The target is a polyketide cyclase: MASESRHLSVHVDRPVAAVYAFAADPANLPRWAPGLGSSVTLVDGEWFVETPEGPARLTFAPRNEYGVLDHEVVTPAGETVYVPLRVIADGPGCEVVFTLRRSPGMTDVDFARDAELVSDDLARLKRVLETTTA

The starting nanobody, numbered sequentially along its chain: EVQLLESGGGEVQPGGSLRLSCAASGFTFSDYNMSWYRQAPGKQREWVSTIFTDGTPVYAESVKGRFTISRDNAKNTLYLQMSSLRAEDTAVYYCAKIESDPGSYLRYSVSWGQGTLVTVKP

Computed backbone of the complex, before any changes:
Amino acid sequence: MASESRHLSVHVDRPVAAVYAFAADPANLPRWAPGLGSSVTLVDGEWFVETPEGPARLTFAPRNEYGVLDHEVVTPAGETVYVPLRVIADGPGCEVVFTLRRSPGMTDVDFARDAELVSDDLARLKRVLETTTA
Amino acid sequence: EVQLLESGGGEVQPGGSLRLSCAASGFTFSDYNMSWYRQAPGKQREWVSTIFTDGTPVYAESVKGRFTISRDNAKNTLYLQMSSLRAEDTAVYYCAKIESDPGSYLRYSVSWGQGTLVTVKP
């Protein structure tokens, strides 16, 4: 039986290529998704995100020109989670789409809470990308 | 019932070495990442090191190059080899198993051992 999904998105007033390049670099994760992790490190060619519960391993889809930022996360618990993430052209800017999937046993309250966390991260991504660095 | 039993703590001089062990039971040990944490007096508990199910170790910056985490899945045992110990390494060291809330990579709970005291004399 297919998992329930919720597609969460934000519009970013920046070119697809710029948004993709920023989001594809794991070093940028603490700037927009601090709830996921406080810092990132590269160990033997693999990226790890430091969370309060320990490291999570992060593997992005190979670099591509189709806006695919799908990634696998091996959680601090050791579970593998597939996370669809897309950067899609939207006029002169783009739409960033995160697919949140309900796992077996997840309550409606927990699913809604996770959706809020994702929405907050997407809003932060928009803010970081649309503001000047100074 | 998850049980984590640490041992191997003690007193040591600066520059010395200790090996900590954690005997695990009540779960399929090889299916989970395993971690060490520590708590110095008056401080919050802090992450030290994690070893992934595939054996890949990751370390906090403060211990990198001095500590080595390892696991023996056949014996359900987690290890921490500590060397070049410093006064700031003095803490109670805890073995930890991280559990995900059902289906969430955003929320976790932790099963803790009782801790073993490591004292590095000033």

Every structure and effect described here comes from a computed prediction of the interface, not from a measurement.

Q: The binder's Ile98, in CDR3, rests against target Glu53, Pro76 and Ala77, while its Val110 only grazes Glu53. What does I98V/V110I do?

A: Computed binding goes up sharply, and this design becomes the template, the base for further mutations. Val98 keeps the same neighbours, and Ile110 now packs against Glu53. Trimming one side chain and extending the other probably improves the fit, though neither can be credited alone.

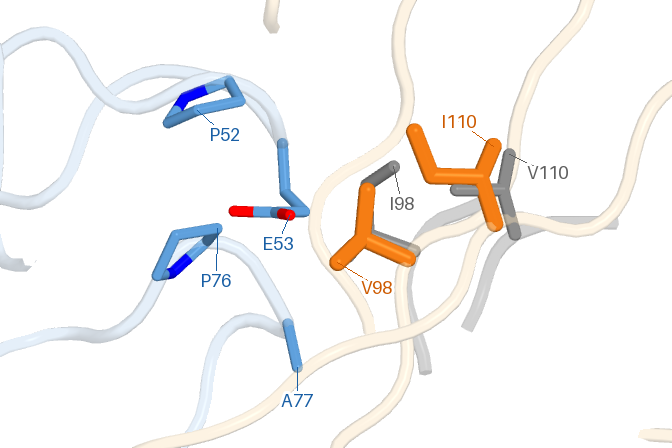
I98V/V110I beside target Glu53, Pro76 and Ala77, with old side chains gray, new ones orange and target residues blue. Each close-up shows one of several predicted models, with close polar atoms joined by dashes; only those that persist from model to model count as bonds in the text.

Q: In CDR1, Asn33 hydrogen-bonds to the target backbone at Thr75 and Pro76. In CDR2, Phe52 lies on target Phe48, Pro55, Ala56, Arg57 and Val74. What follows from N33H/F52Y/V98I, which also restores isoleucine beside target Pro76?

A: The variant is a far poorer predicted binder, with no reliable placement on the target. Histidine may miss the backbone bonds, or the tyrosine hydroxyl may crowd a largely nonpolar patch. The template stays.

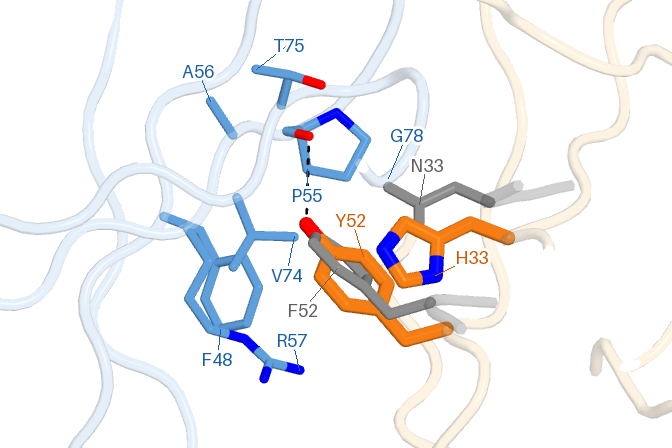
N33H/F52Y with target Phe48, Pro55, Arg57, Val74 and Thr75.

Q: The binder's Val58, in CDR2, touches target Phe48, and its Tyr105, in CDR3, touches target Val81. How does V58Y/Y105P fare?

A: Predicted affinity is much lower, and the mutations are dropped. The complex is too uncertain for contacts to be read. Proline removes an aromatic ring and restricts the backbone, so it could distort CDR3, but the added bulk at 58 may also contribute.

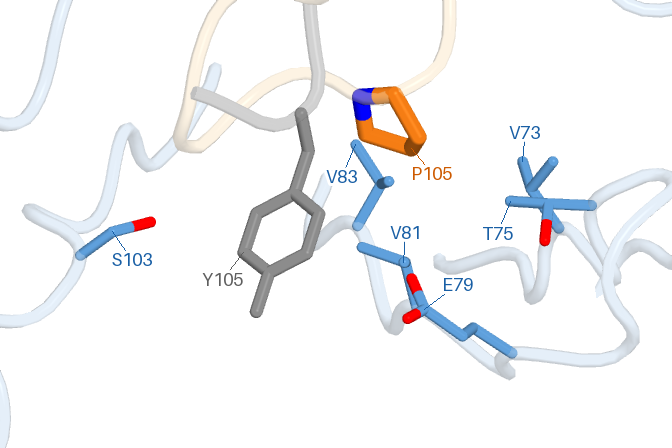
Y105P near target Glu79, Val81 and Val83.

Q: In CDR3, Ser104 hydrogen-bonds to target Asp114, and Tyr108 lies across target Glu53, Thr75, Pro76 and Ala77. What about S104T/Y108F?

A: This is a better predicted binder, and it becomes the template. Thr104 keeps the hydrogen bond and Phe108 keeps the packing, while the binder's Gly103 loses a backbone bond to target Ser103. The contacts do not explain the gain.

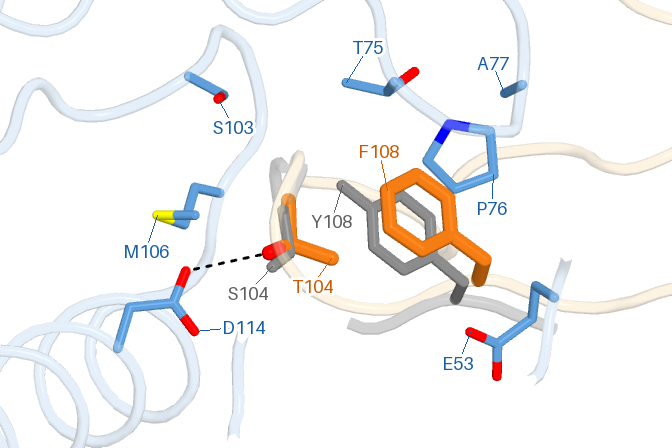
S104T/Y108F with target Glu53, Pro76, Ala77 and Asp114.

Q: The binder's Thr53 brushes target Gly78, its Val58 sits on target Phe48 and Pro55, and its Leu106 leans on target Asp114. Where does T53Q/V58H/L106K lead?

A: Predicted affinity is higher, and all three mutations enter the template. Gln53 reaches the backbone of Gly78 with a hydrogen bond. His58 keeps valine's packing and adds a hydrogen bond to target Glu50. Lys106 forms a salt bridge with target Glu79, although the binder's Arg107 loses its bridge to Asp114. Polar partners plausibly suit this acidic surface, but the step does not show which matters most.

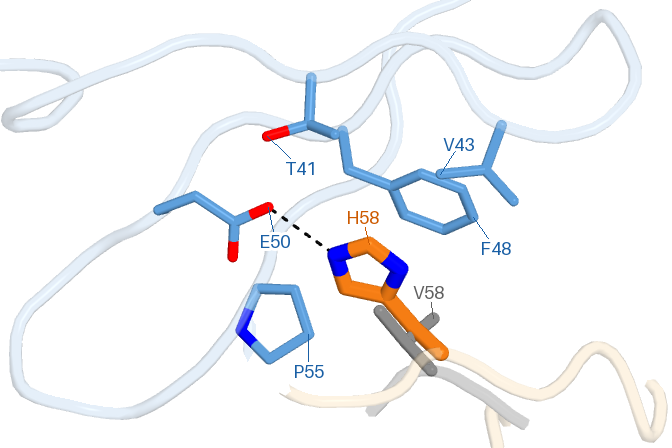
V58H beside target Phe48, Glu50 and Pro55.

Q: Pro102 in CDR3 contacts target Ser103, and the binder's Phe108 covers target Glu53 and Thr75 through Ala77. What happens with P102T/F108A?

A: Computed binding is about the same, so the template is kept. Thr102 still contacts Ser103, Ala108 hardly reaches Glu53, and the binder's Thr104 gains a backbone hydrogen bond to target Asp114. Either the ring contributes less than its contacts suggest, or the other changes make up for it.

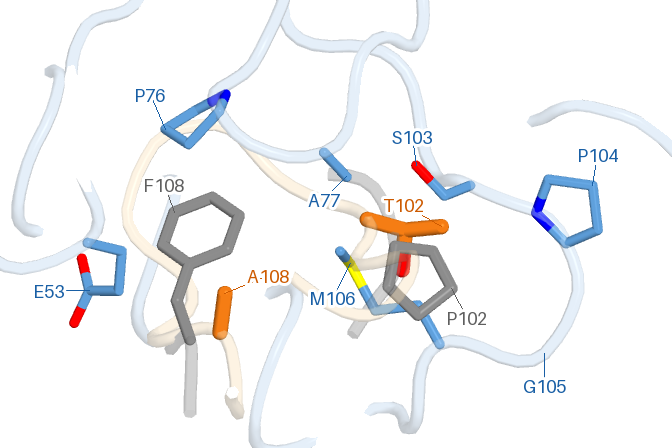
P102T/F108A with target Glu53, Pro76 and Ser103.

Q: The binder's Thr50 sits against target Pro55. Its Arg107 makes a salt bridge with target Asp110, close to the like charge of target Arg113. What is the effect of T50F/R107Q?

A: The pair is expected to reduce affinity greatly and is not kept. No dependable bound structure emerges. A phenyl ring may not fit where threonine meets Pro55, and neutral glutamine gives up the salt bridge even as it removes a possible repulsion.

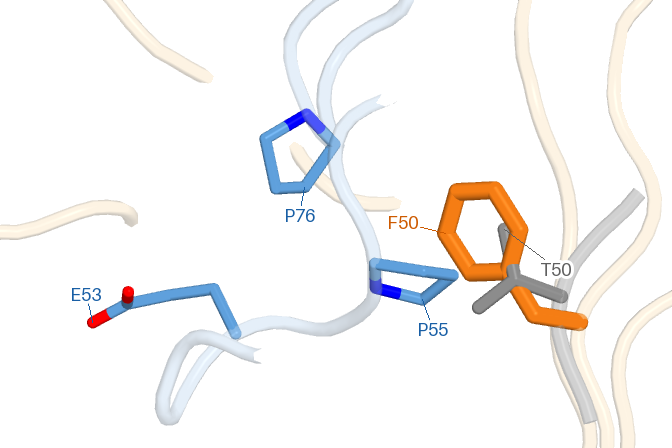
T50F near target Glu53, Pro55 and Pro76.

Q: The binder's Asn33 and Val98 both meet the target loop at Pro76 and Ala77, and its Asp101 lies at the edge of target Glu79. What comes of N33Q/V98H/D101N?

A: Computed binding goes down steeply, leaving the template unchanged. The nanobody's position becomes uncertain. Glutamine carries asparagine's amide one carbon farther out, which could spoil the bonds to the target backbone, and histidine may be too large at 98.

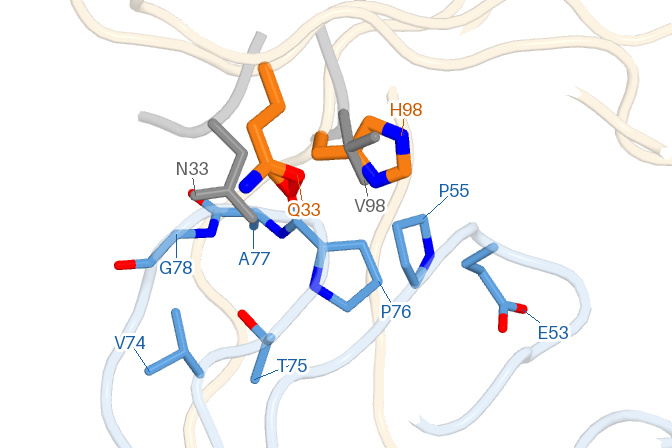
N33Q/V98H with target Glu53, Thr75, Pro76 and Ala77.

Q: In the template, His58 hydrogen-bonds to target Glu50, the Gly103 backbone again bonds to target Ser103, and Phe108 lies over target Glu53 and Pro76. How does H58K/G103N/F108K compare?

A: It is a much poorer predicted binder, lacks a trustworthy docked structure, and is set aside. Offering lysines to nearby glutamates is apparently not enough. Lysine may pack less well than a flat ring at 58, and the loop may need glycine's backbone freedom at 103.

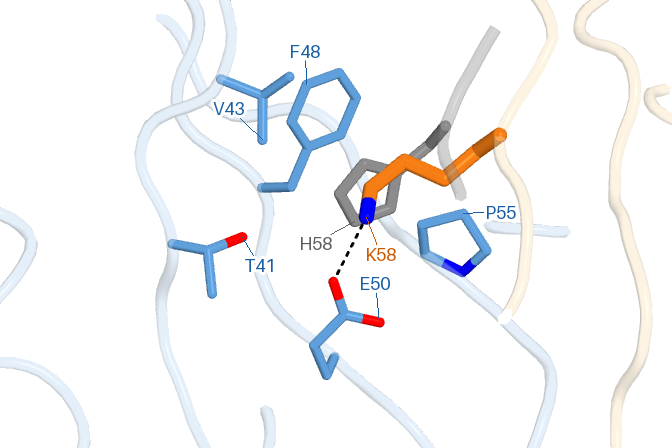
H58K beside target Phe48, Glu50 and Pro55.

Q: The binder's Tyr32 only skims target Ala77, while its Phe52 occupies the patch around target Phe48, Pro55 and Val74. What does Y32A/F52L bring?

A: Predicted affinity is lower, and the template stands. The nanobody shifts, leaving Leu52 against target Glu53 and Ala77 and Ala32 without a steady contact. Its Asn33 trades the backbone bonds at target Thr75 and Pro76 for a bond to Glu53. The ring at 52 may hold the binder in register, though Tyr32 could also support CDR1.

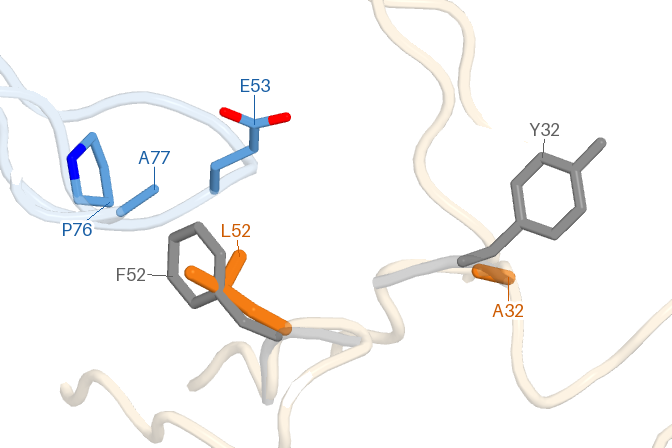
An overlay of Y32A/F52L with target Glu53, Pro76 and Ala77.

Q: The binder's His58 packs against target Phe48, Glu50 and Pro55, whereas its Ser109 has no lasting target contact. What should we expect from H58Y/S109T?

A: Computed binding goes down, and neither mutation is retained. Tyr58 still hydrogen-bonds to Glu50 and reaches target Val43, but no longer packs against Glu50. Thr109 stays out of the interface. Histidine may simply fit better, although an indirect effect from 109 is possible.

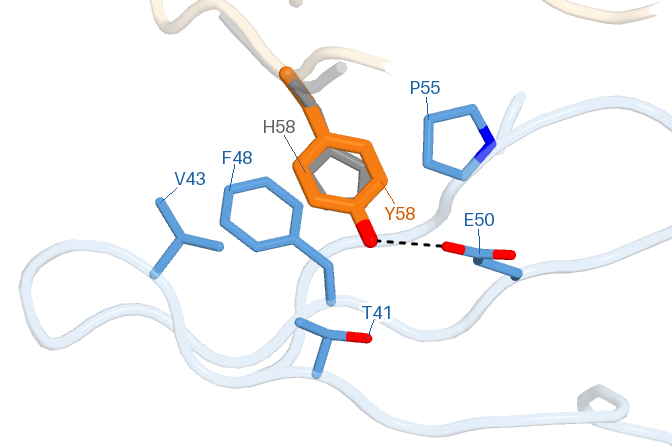
H58Y with target Val43, Phe48, Glu50 and Pro55.

Q: The binder's Phe52 counts target Phe48 and Arg57 among its neighbours, and its Arg107 pairs with target Asp110. What happens on making F52R/R107E?

A: Predicted affinity is far lower, so the template remains. No convincing complex is found. Both mutations would bring like charges together, Arg52 near Arg57 and Glu107 near Asp110, and the first also puts a charge on a mostly nonpolar patch. Either could be responsible.

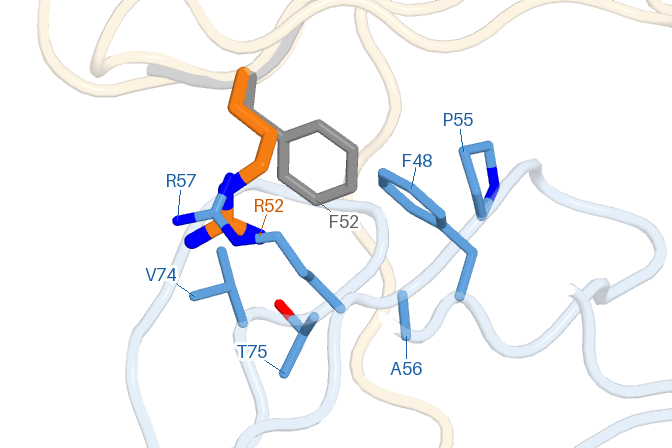
An overlay of F52R with target Phe48, Pro55, Arg57 and Val74.

Q: The binder's Thr50 and His58 both touch target Pro55, and its Val98 meets target Glu53, Pro76 and Ala77. How does T50I/H58F/V98F turn out?

A: These mutations are expected to reduce affinity severely and are discarded. The binding geometry is left unresolved. Larger side chains at 50 and 98 may hold the surfaces apart, and Phe58 cannot hydrogen-bond to target Glu50.

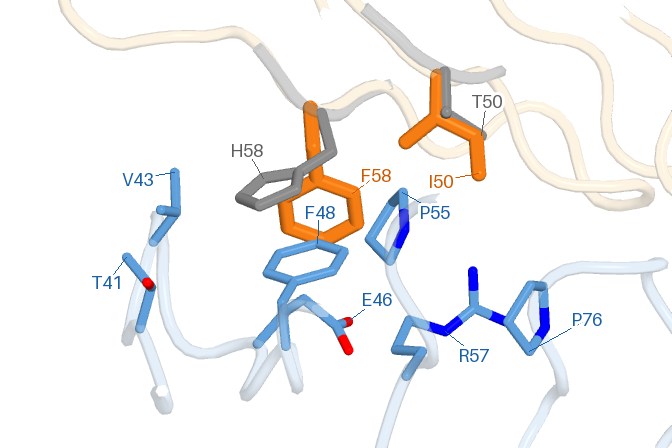
An overlay of T50I/H58F with target Phe48, Pro55 and Pro76.

Q: The template's Pro102 rests on target Ser103, and its Phe108 on target Glu53 and the loop around Pro76. What does P102L/F108N change?

A: Predicted affinity is essentially level, and the template is retained. Leu102 only brushes target Ser103 and Met106, and Asn108 makes glancing contact with Glu53 and Pro76. The binder's Arg107 gains a salt bridge to Glu53, which may offset the lost packing. Once again the ring at 108 looks replaceable.

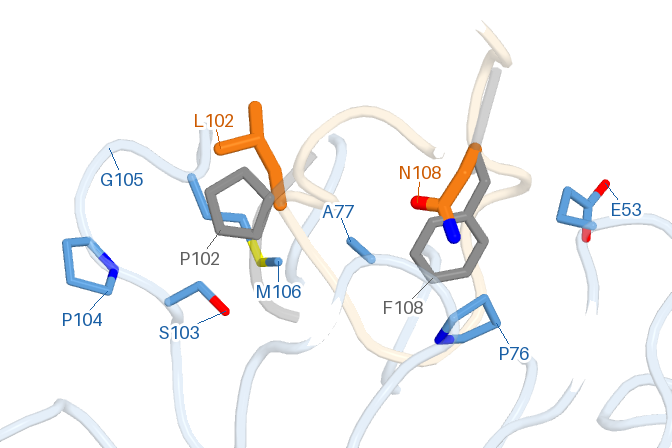
P102L/F108N with target Glu53, Pro76, Ser103 and Met106.

Q: The binder's His58 bonds to target Glu50, and its Val98 sits by target Pro76 and Ala77. What if H58V/V98I returns both to their starting residues?

A: The result is a poorer predicted binder and is not adopted. Val58 still touches target Phe48 and Pro55 but loses Glu50, while Ile98 keeps valine's neighbours. The binder's Tyr105 also leaves target Asp114. The missing hydrogen bond is a likely cause, with crowding at 98 another possibility.

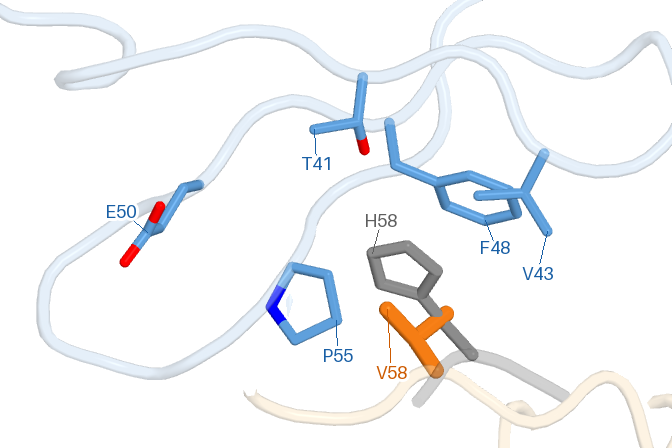
H58V beside target Phe48, Glu50 and Pro55.

Q: In CDR2, Gln53 hydrogen-bonds to the backbone of target Gly78, and His58 to target Glu50. What is the outcome of Q53T/H58Y?

A: Computed binding goes down, and the template holds. Thr53 loses the bond to Gly78. Tyr58 bonds to target Thr41 as well as Glu50 and adds packing against target Val43, so extra contacts need not mean a better design. Threonine's shorter reach may matter, and this step again suggests that tyrosine is no improvement on histidine.

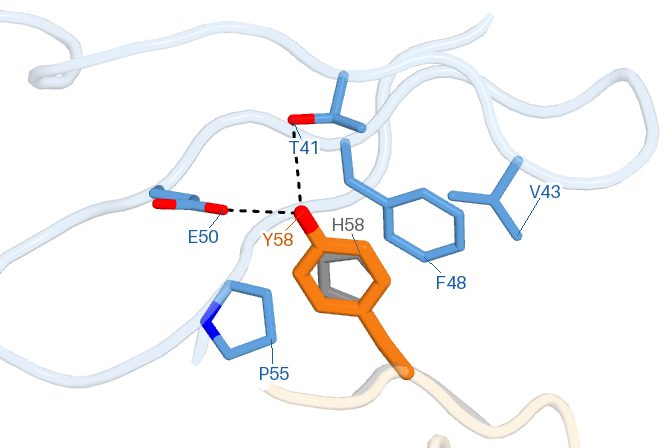
H58Y with target Thr41, Val43, Phe48 and Glu50.

Q: With the binder's Pro102 against target Ser103 and its Phe108 across target Glu53 and Thr75 through Ala77, what does P102I/F108Y do?

A: Predicted affinity is much lower, and the pair is rejected. The nanobody moves, taking Ile102 to target Met106 and Tyr108 to target Thr51, Pro52 and Glu53. Its Asn33 loses the backbone bonds to Thr75 and Pro76. Earlier templates hold Tyr108 without this shift, so branched Ile102, or the combination, may reshape CDR3.

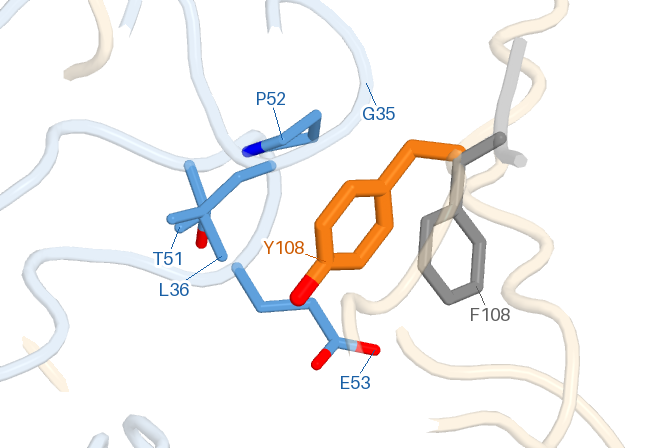
An overlay of F108Y with target Thr51, Pro52 and Glu53.

Q: The binder's Asp54 forms a salt bridge with target Arg57. In this template its Tyr105 lies against target Leu36, Asp114, Leu117 and Val118 and hydrogen-bonds to target Asp121. What follows from D54R/Y105L?

A: Computed binding goes down heavily, and the variant is left behind. It cannot be placed with confidence. Arg54 would turn an attraction to Arg57 into a repulsion, and leucine lacks both tyrosine's broad ring and its hydroxyl, so either mutation could account for the loss.

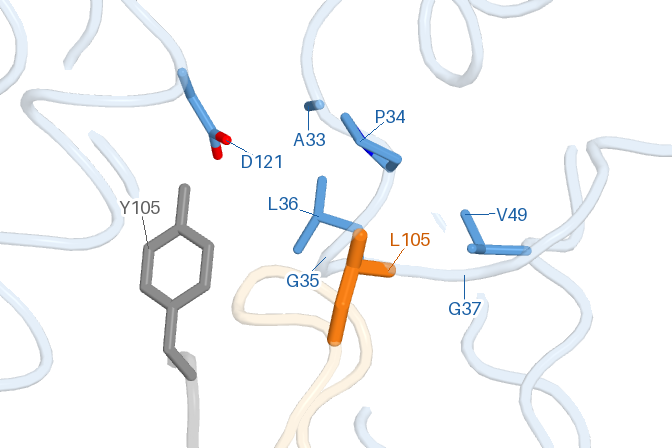
An overlay of Y105L with target Leu36, Val49 and Asp121.

The best design overall is the template from the fifth step. It carries T53Q/V58H/I98V/S104T/L106K/Y108F/V110I, has a confidently modelled interface, and is a far better predicted binder than the start.

Its sequence is: EVQLLESGGGEVQPGGSLRLSCAASGFTFSDYNMSWYRQAPGKQREWVSTIFQDGTPHYAESVKGRFTISRDNAKNTLYLQMSSLRAEDTAVYYCAKVESDPGTYKRFSISWGQGTLVTVKP

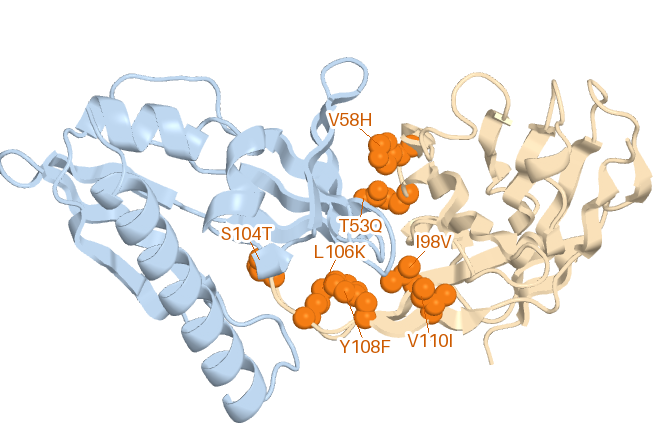
The whole final complex, with the target pale blue, the binder pale orange and side chains that differ from the start as orange spheres.

So what does this target want from a binder? Because every step combines mutations, preferences at single positions are inferences. The predictions favor Asn33 bonded to the target backbone at Thr75 and Pro76, and Phe52 on the patch formed by target Phe48, Pro55 and Val74. Beside them they favor compact side chains, Thr50 and Val98, with Ile110 reaching target Glu53. At binder position 58, histidine, which both packs and bonds to target Glu50, fares best.

Around this centre, the favored design matches polar partners: Gln53 with the backbone of target Gly78, Asp54 with target Arg57, Lys106 with target Glu79 and Arg107 with target Asp110. Its Tyr105 lies along the target helix bearing Asp121. Binder positions 102 and 108 accept some paired substitutions, though not all.

The predictions argue against added bulk at binder positions 50 and 98, replacing Asn33 or Phe52, reversing the charges at 54 and 107, and mutations likely to bend the CDR3 backbone.